# Nanobody designs against a Moraxellaceae PIN domain-containing protein

Target, a PIN domain-containing protein from Moraxellaceae: MYLLDTHIVIWLAQEPQKLNERLKALLLNKSIKVYFSTVNLWEVAIKKALGKADFDIDVKLLYQHLIENWYVQLPVLSRHCLLVQNLPLYHKDPFDKLIIAQTMSENFTLITKDTIIPQYPNLKLF

Starting nanobody, numbered sequentially along the chain: QVQLVESGGGLVQAGGSLRLSCAVSGRTFRRFVIGWFRQAPGKEREFVAGITPVGSTTYVADSAKGRFTISRDNAKNSVYLQMDSLKPEDTALYYCAAGIGLLSGAKWPVSEMDYWGQGTQVTVSS

Predicted complex (target, then binder):
């Protein structure tokens, strides 16, 4: 099972041509379950509200379109938050930390373009 | 590979009807947004209608509202464009296109579509 990071969600919404063919093949496979996190929606909303976004995405429509495209929502649970305290301090961004914690807690594989993430032990990456 | 095959085009009198079909190959149909586009001679390719992967949300261009209906049969990996009350202005080469991006409203830029069919000609005589 796979979890999207927020950059991939933004690419799906605004710049799907940036997805490489390997990732497109994964996302199109009917047998593969792909999740998005409520943290993805929160990160998009906060970055827009702060004027720091290089994207123009309506978060309500983003949520609706993710569901309409067969992506499964992964809610934030207490076990996800608690696991954050055990993570190495490689990332300063709280959104990234929580997404990594969710991925580890659920034993998912993370879909990301982030080059720092490979430093986490026991994190499965696509 | 993903292949899209359009059918159902032809010559029809003004006021008549046609039903276009788009068959999408393989097990990858699930996450495609599917759109119909058209290109009249000397004009740019333009959006006609689109449908989400779940099939519960559709979009129709203003020039076709009330006359064209898009539908989806996921069991047959097919998308249909029912074209009623046809006008000479509807004469064009009609393309089916598929993309993995999230649908962001009634406007789908041609650049957001990943795969294209070869097109089917619709000719409406006066």
């Amino acid at each position: 099972m796979y979890l999207l990071d927020t950059h991939i969600v933004i690419w799906l919404a605004q710049e799907p041509q940036k997805l490489n063919e390997r990732l497109k093949a994964l996302l199109l496979n009917k047998s593969i379950k792909v999740y998005f996190s409520t943290v993805n929606l929160w990160e998009v909303a906060i970055k827009k509200a702060l004027g720091k976004a290089d994207f123009d995405i309506d978060v309500k429509l983003l949520y609706q379109h993710l569901i309409e495209n067969w992506y499964v929502q992964l809610p934030v649970l207490s076990r996800h938050c608690l696991l954050v305290q055990n993570l190495p301090l490689y990332h300063k961004d709280p959104f990234d930390k929580l997404i990594i914690a969710q991925t580890m807690s659920e034993n998912f594989t993370l879909i990301t373009k982030d080059t720092i993430i490979p430093q986490y032990p026991n994190l499965k990456l696509f | 590979q993903v292949q899209l095959v359009e059918s159902g085009g032809g010559l029809v009198q003004a006021g008549g009807s046609l039903r276009l079909s788009c068959a999408v190959s393989g097990r990858t149909f699930r996450r495609f947004v599917i759109g119909w586009f058209r290109q009249a001679p000397g004009k740019e390719r333009e959006f006609v209608a689109g449908i989400t992967p779940v099939g519960s949300t559709t979009y129709v261009a203003d020039s076709a509202k009330g006359r064209f209906t898009i539908s989806r049969d996921n069991a047959k990996n097919s998308v249909y464009l029912q074209m009623d009350s046809l006008k000479p202005e509807d004469t064009a080469l009609y393309y089916c296109a598929a993309g993995i991006g999230l649908l962001s409203g009634a406007k789908w830029p041609v650049s957001e579509m990943d795969y294209w069919g070869q097109g089917t000609q619709v000719t409406v005589s006066s």

All structures and effects on binding below are a model's predictions, plausible but never measured.

## Design 1: G55Q+Y59F+I100P+G105D

With G55Q+Y59F+I100P+G105D, predicted affinity fell sharply, and the starting nanobody remained the current lead. Its I100, in CDR3, had rested against target L19, K24 and L28, while the other mutated residues made little or no contact. The variant could not be placed reliably. Proline may have removed hydrophobic contact and constrained the loop, but its effect was not isolated.

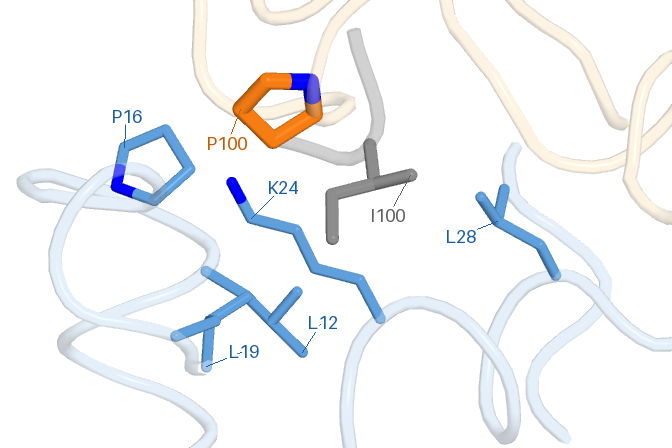
I100P laid onto the earlier pose, with the old side chain gray, the new one orange and target residues, including L19, K24 and L28, blue. Dashes in these pictures mark polar contacts in a single prediction; some don't hold up in repeat predictions, and the text doesn't count them.

## Design 2: R27P+I100M

R27P+I100M was predicted to destabilize the complex and was dropped. Binder R27, in CDR1, had only grazed target L28 and K30, and the new contacts were too uncertain to read. Flexible methionine may have fitted the patch around target L28 less well than branched isoleucine, or proline may have distorted CDR1.

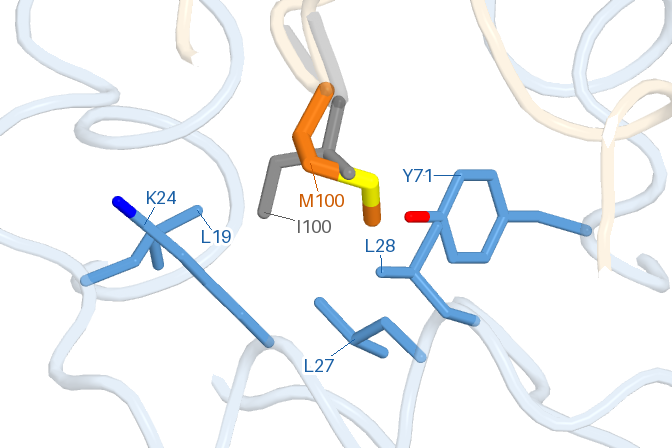
I100M beside target L19, K24, L27 and L28.

## Design 3: F32L+T57W

Predicted affinity rose with F32L+T57W, which became the current lead. In CDR2, T57 had hardly reached target Q64 and E68, whereas tryptophan lay along the target helix across L61, Q64, H65 and E68. In CDR1, leucine kept phenylalanine's contact with target L28. Binder R31 and S56 also gained hydrogen bonds, and binder Y115 met target L28. The broad indole ring was the likelier source of the gain, although neither mutation was tried alone.

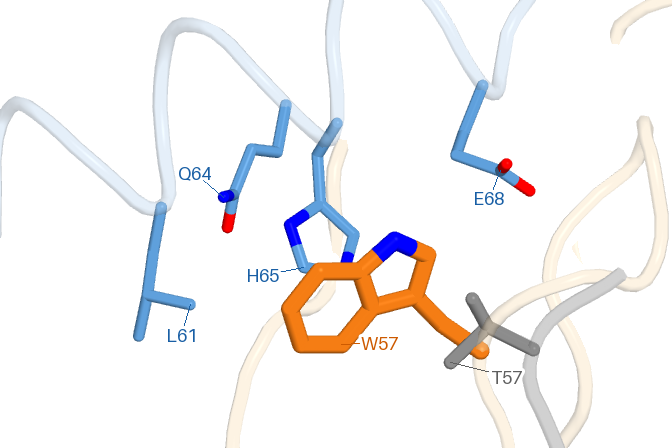
T57W with target L61, Q64, H65 and E68.

## Design 4: T28I+L102T+S104Q+D114Q

T28I+L102T+S104Q+D114Q lowered predicted affinity, so design 3 stayed. In CDR3, L102 had nestled among target L12, A13, H65, L66, N69 and Y71. The smaller, polar threonine still hydrogen-bonded to the L12 backbone but lost A13, N69 and Y71. Binder Q114 gave up the salt bridge to target K24, and binder I28 had no lasting contact. Binder Q104 reached target A13 and the D58 backbone, apparently too little to compensate.

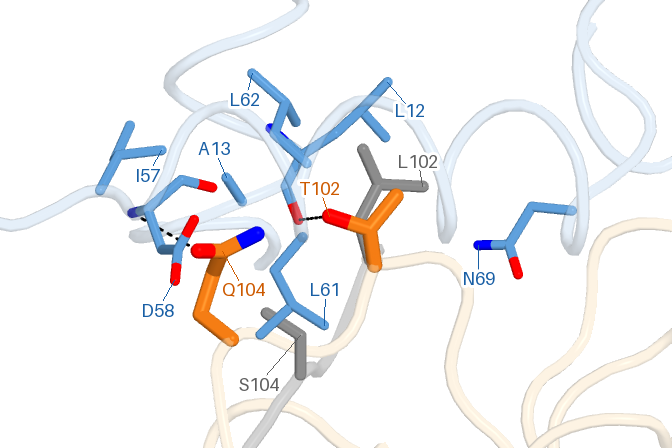
L102T and S104Q among target L12, A13, D58 and N69.

## Design 5: T52K+G55H

The CDR2 pair T52K+G55H was predicted to destabilize the complex severely and was discarded. The T52 hydroxyl and G55 backbone had both hydrogen-bonded to target E68. Despite its positive charge, the new lysine bonded to target H65 instead, and binder H55 found no stable partner. Binder W57 gained a bond to E68, but the S56 backbone lost its own, suggesting that the loop's fit around the glutamate had been disrupted.

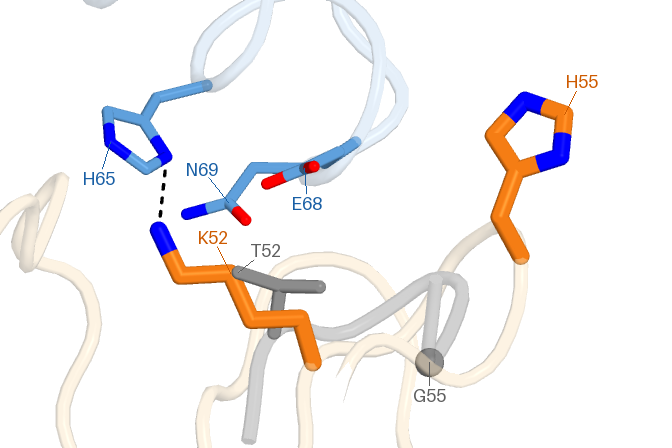
T52K and G55H near target H65, E68 and N69.

## Design 6: R30L+G55Y

A steep fall in predicted affinity followed R30L+G55Y, leaving the current lead unchanged. Binder R30 had lain against target K30 and W70, with its backbone bonded to W70, while the binder G55 backbone engaged target E68. No trustworthy arrangement emerged for the variant. Either losing arginine's long side chain or crowding the CDR2 turn with tyrosine could have been responsible.

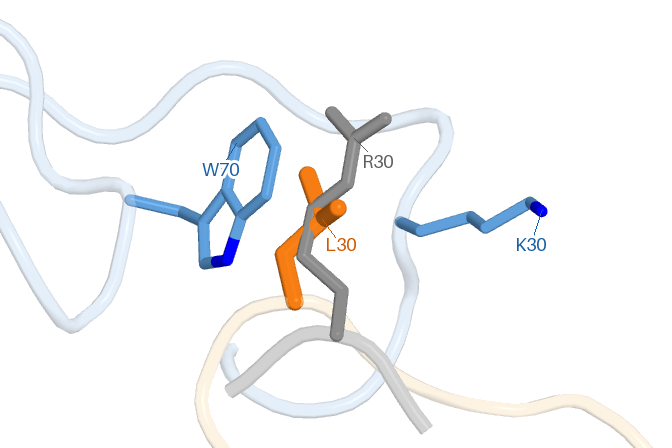
R30L next to target K30 and W70.

## Design 7: T28D+I100M+L102A+E112K

T28D+I100M+L102A+E112K also cut predicted affinity greatly and was set aside. In the current lead, binder T28 and I100 shared target L28, binder L102 sat between target L12 and L66, and binder E112 touched target P16. Alanine would probably leave much of the leucine's site empty, but the variant's position was too uncertain to confirm this or to judge the charge changes.

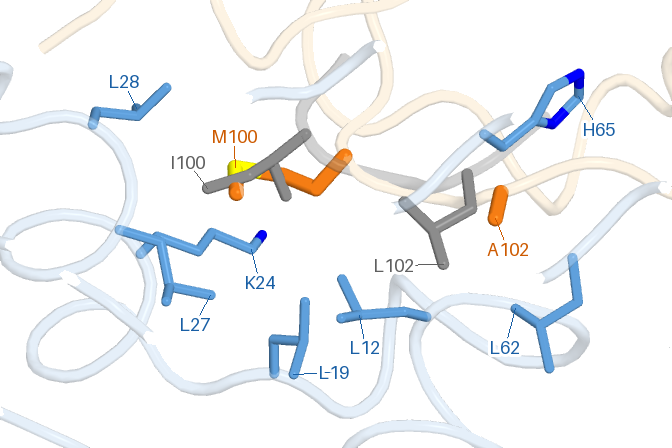
I100M and L102A with target L12, K24, L28 and H65.

## Design 8: V33A+S56F

Predicted affinity dropped far below that of design 3 with V33A+S56F. Binder V33 had only brushed target N69, whereas binder S56 bonded to target E68 through both backbone and hydroxyl. The variant had no dependable placement. Phenylalanine cannot donate the side-chain bond, which offered one explanation, though V33 might also have supported the nanobody's loops.

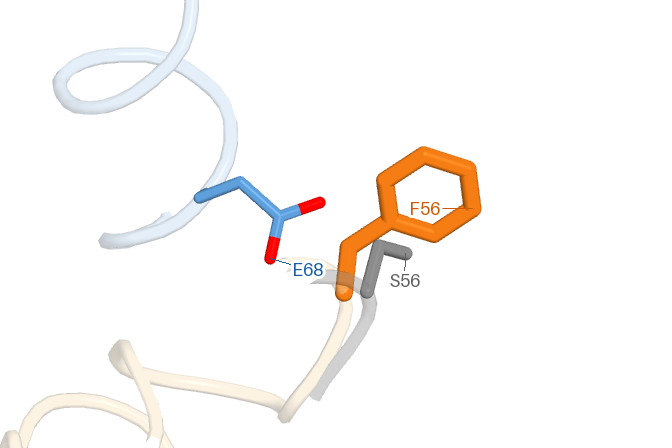
S56F laid onto the earlier pose beside target E68.

## Design 9: R31E+S56A

R31E+S56A was predicted to be strongly destabilizing and was not kept. In CDR1, R31 had hydrogen-bonded to the target backbone at L27, I32, N69 and W70 while leaning on V34 and Y71. Arginine suits backbone carbonyls, which glutamate would tend to repel, and alanine removed the hydroxyl facing target E68. Both explanations remained inferences, since the new complex could not be modelled with confidence.

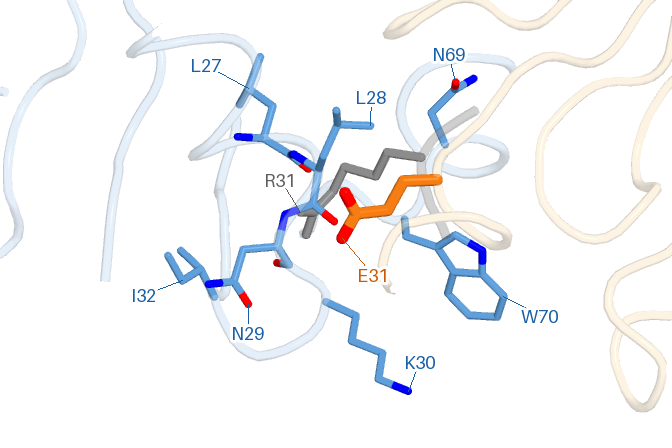
R31E laid onto the earlier pose among target L27, I32, N69 and W70.

## Design 10: V54K+S104I

With V54K+S104I, predicted affinity rose sharply, making this the current lead. In CDR2, lysine kept valine's contacts with target E68 and W70 and added a hydrogen bond to the I67 backbone, near a helix end where exposed carbonyls suit a positive charge. In CDR3, serine had met only target H65, while isoleucine extended to the hydrophobic L61 and L62. These gains apparently outweighed contacts shed by binder R30, R31 and W57, though the credit could not be divided.

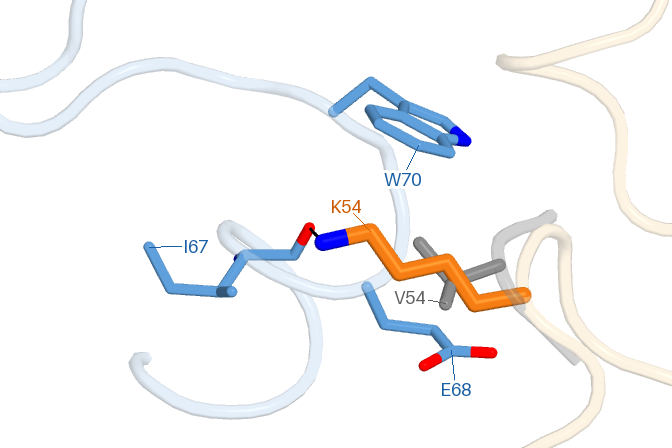
V54K with target I67, E68 and W70.

## Design 11: L32F+G99L+L103V+D114H

L32F+G99L+L103V+D114H was predicted to stabilize the complex further and took over as the current lead. Binder L99 reached target P16, where glycine had made no regular contact. Binder H114 traded aspartate's salt bridge with target K24 for contact with P16 and K24 and a bond to the P16 backbone. The binder V103 backbone bonded to target H65, and the restored F32 stayed against target L28. Better coverage of the nonpolar proline ring plausibly contributed.

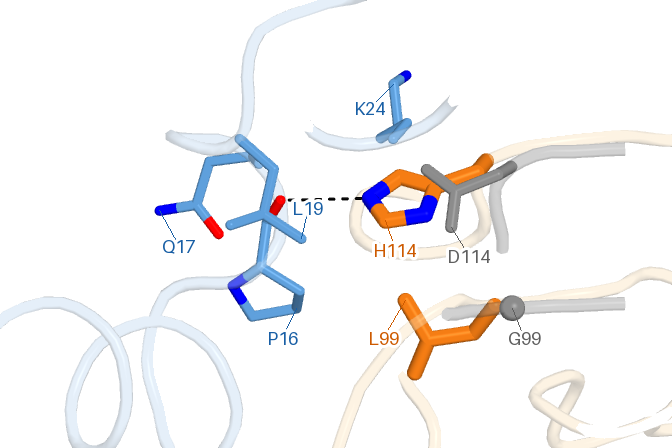
D114H and G99L around target P16, Q17, L19 and K24.

## Design 12: R31L+F32L+S56Y+G101N

Relative to design 11, R31L+F32L+S56Y+G101N brought a large fall in predicted affinity. Binder L31 touched target L28, K30 and W70 but could not reproduce arginine's bonds to the target backbone. Binder Y56 lost serine's side-chain bond to target E68, and L32 drew away from target L28. Binder N101 gained contact with target L12 and P16, but the lost hydrogen bonds probably mattered more, especially as L32 had served in earlier leads.

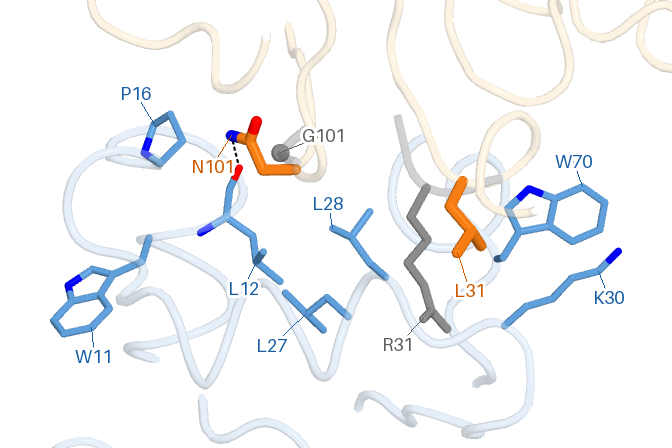
R31L and G101N with target L12, P16, L28, K30 and W70.

## Design 13: R31Q+K54V+W57R+L102F

R31Q+K54V+W57R+L102F was predicted to destabilize the complex heavily, and design 11 was retained. Binder Q31 merely skimmed target W70, and V54 lost the bonds to target I67 and E68. Binder R57 exchanged tryptophan's broad contact for a bond to target Q64 and a salt bridge with E68. Binder F102 added target L62 and Y71 to leucine's contacts, but whether the larger ring helped or hurt was hidden by the accompanying losses.

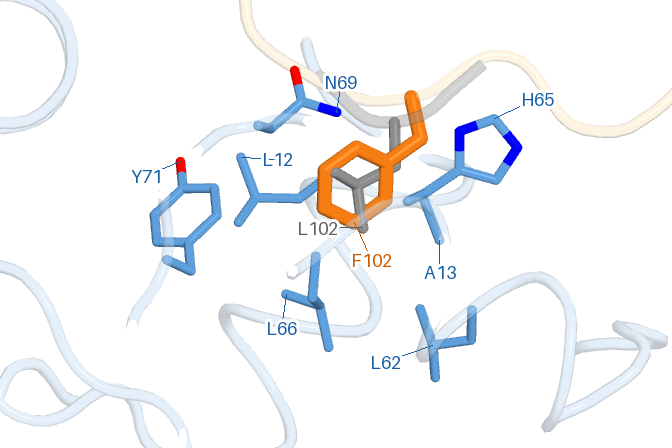
L102F among target L12, A13, L62, H65, L66, N69 and Y71.

## Design 14: T28M+G55N

Predicted affinity was essentially unchanged by T28M+G55N, so the current lead stood. Binder M28 extended from target L28 to N29 and K30. Binder N55 kept the backbone bond to target E68 and added one from its side chain, while binder S56 and K54 lost their side-chain bonds to target E68 and I67, respectively. Gains and losses may have cancelled. Position 55 evidently did not strictly require glycine, perhaps because asparagine also suits tight turns.

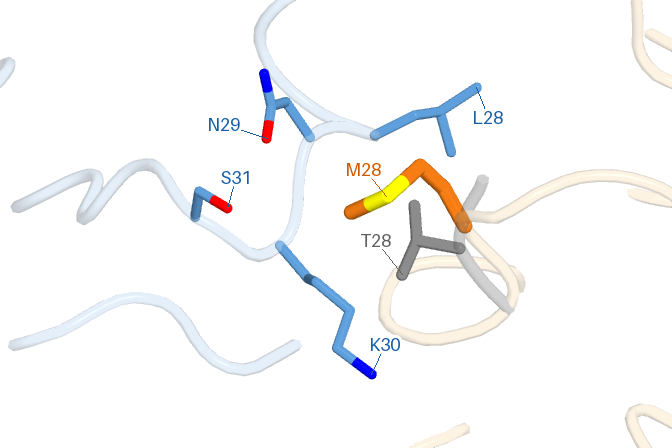
T28M beside target L28, N29, K30 and S31.

## Design 15: R31Q+K54V+W57T+H114D

R31Q+K54V+W57T+H114D sent predicted affinity steeply down and was rejected. Binder Q31 bonded to the backbone of target L28 in place of arginine's wider network. The other mutations restored starting residues: V54 lost the bond to target I67, T57 bonded to target E68 but left Q64 and H65, and D114 regained the target K24 salt bridge at the expense of P16. Undoing earlier gains probably compounded the loss of arginine.

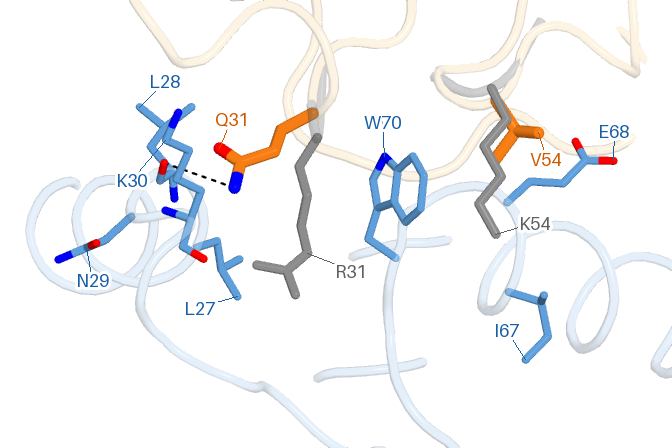
R31Q and K54V with target L27, L28, I67, E68 and W70.

## Design 16: T28S+K54I+W57S+V103L

The complex was predicted to be far less stable with T28S+K54I+W57S+V103L, which was not carried forward. Binder S28 still met target L28, but I54 could not bond to the target I67 backbone, and L103 lost the backbone bond to target H65. Binder S57 replaced tryptophan's coverage of the helix with a bond to target E68, from which binder T52 and P53 disengaged. A loosened CDR2 seemed the likeliest cause.

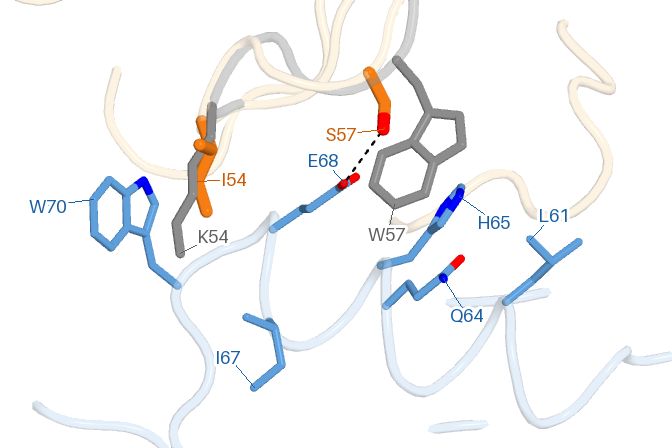
K54I and W57S near target Q64, H65, I67, E68 and W70.

## The final design and what the target favors

Design 11 was the best overall, with a confidently modelled interface and predicted affinity far above the start. It carried V54K+W57 from successive leads along with the CDR3 changes, for a net V54K+T57W+G99L+L103V+S104I+D114H.

Final sequence: QVQLVESGGGLVQAGGSLRLSCAVSGRTFRRFVIGWFRQAPGKEREFVAGITPKGSWTYVADSAKGRFTISRDNAKNSVYLQMDSLKPEDTALYYCAALIGLVIGAKWPVSEMHYWGQGTQVTVSS

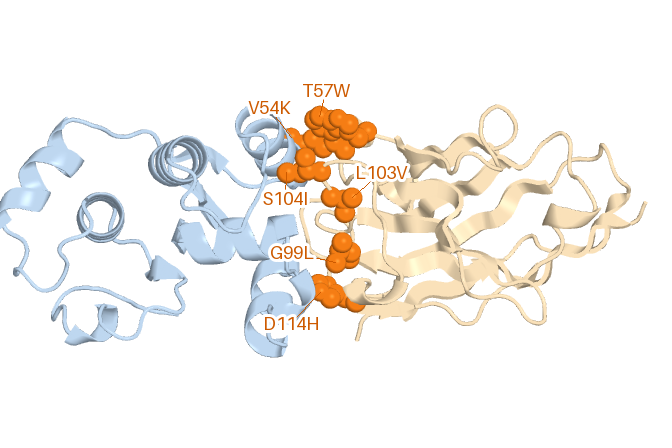
The final complex, with the target pale blue, the binder pale orange and side chains that differ from the start as orange spheres.

In CDR1, the predictions favored arginine at 31 to donate hydrogen bonds to the target backbone, with R30 against target W70 and a hydrophobic residue at 32 against target L28. In CDR2, they favored compact hydrogen-bonding residues around target E68: T52, S56 and glycine at 55, where asparagine was tolerated. Beside these, lysine at 54 reached the target I67 backbone and tryptophan at 57 covered the helix.

In CDR3, the preference was for aliphatic side chains: L99 on target P16, I100 near target L19 and L28, L102 between target L12 and L66, and I104 on target L61 and L62. Binder V103 and H114 added hydrogen bonds, and the salt bridge to target K24 was dispensable.

The predictions disfavored designs that replaced binder R31, I100 or L102, gave up K54 and W57, removed the hydroxyls at 52 or 56, or put bulky side chains at 55. Because mutations always came in groups, each of these preferences remained an inference.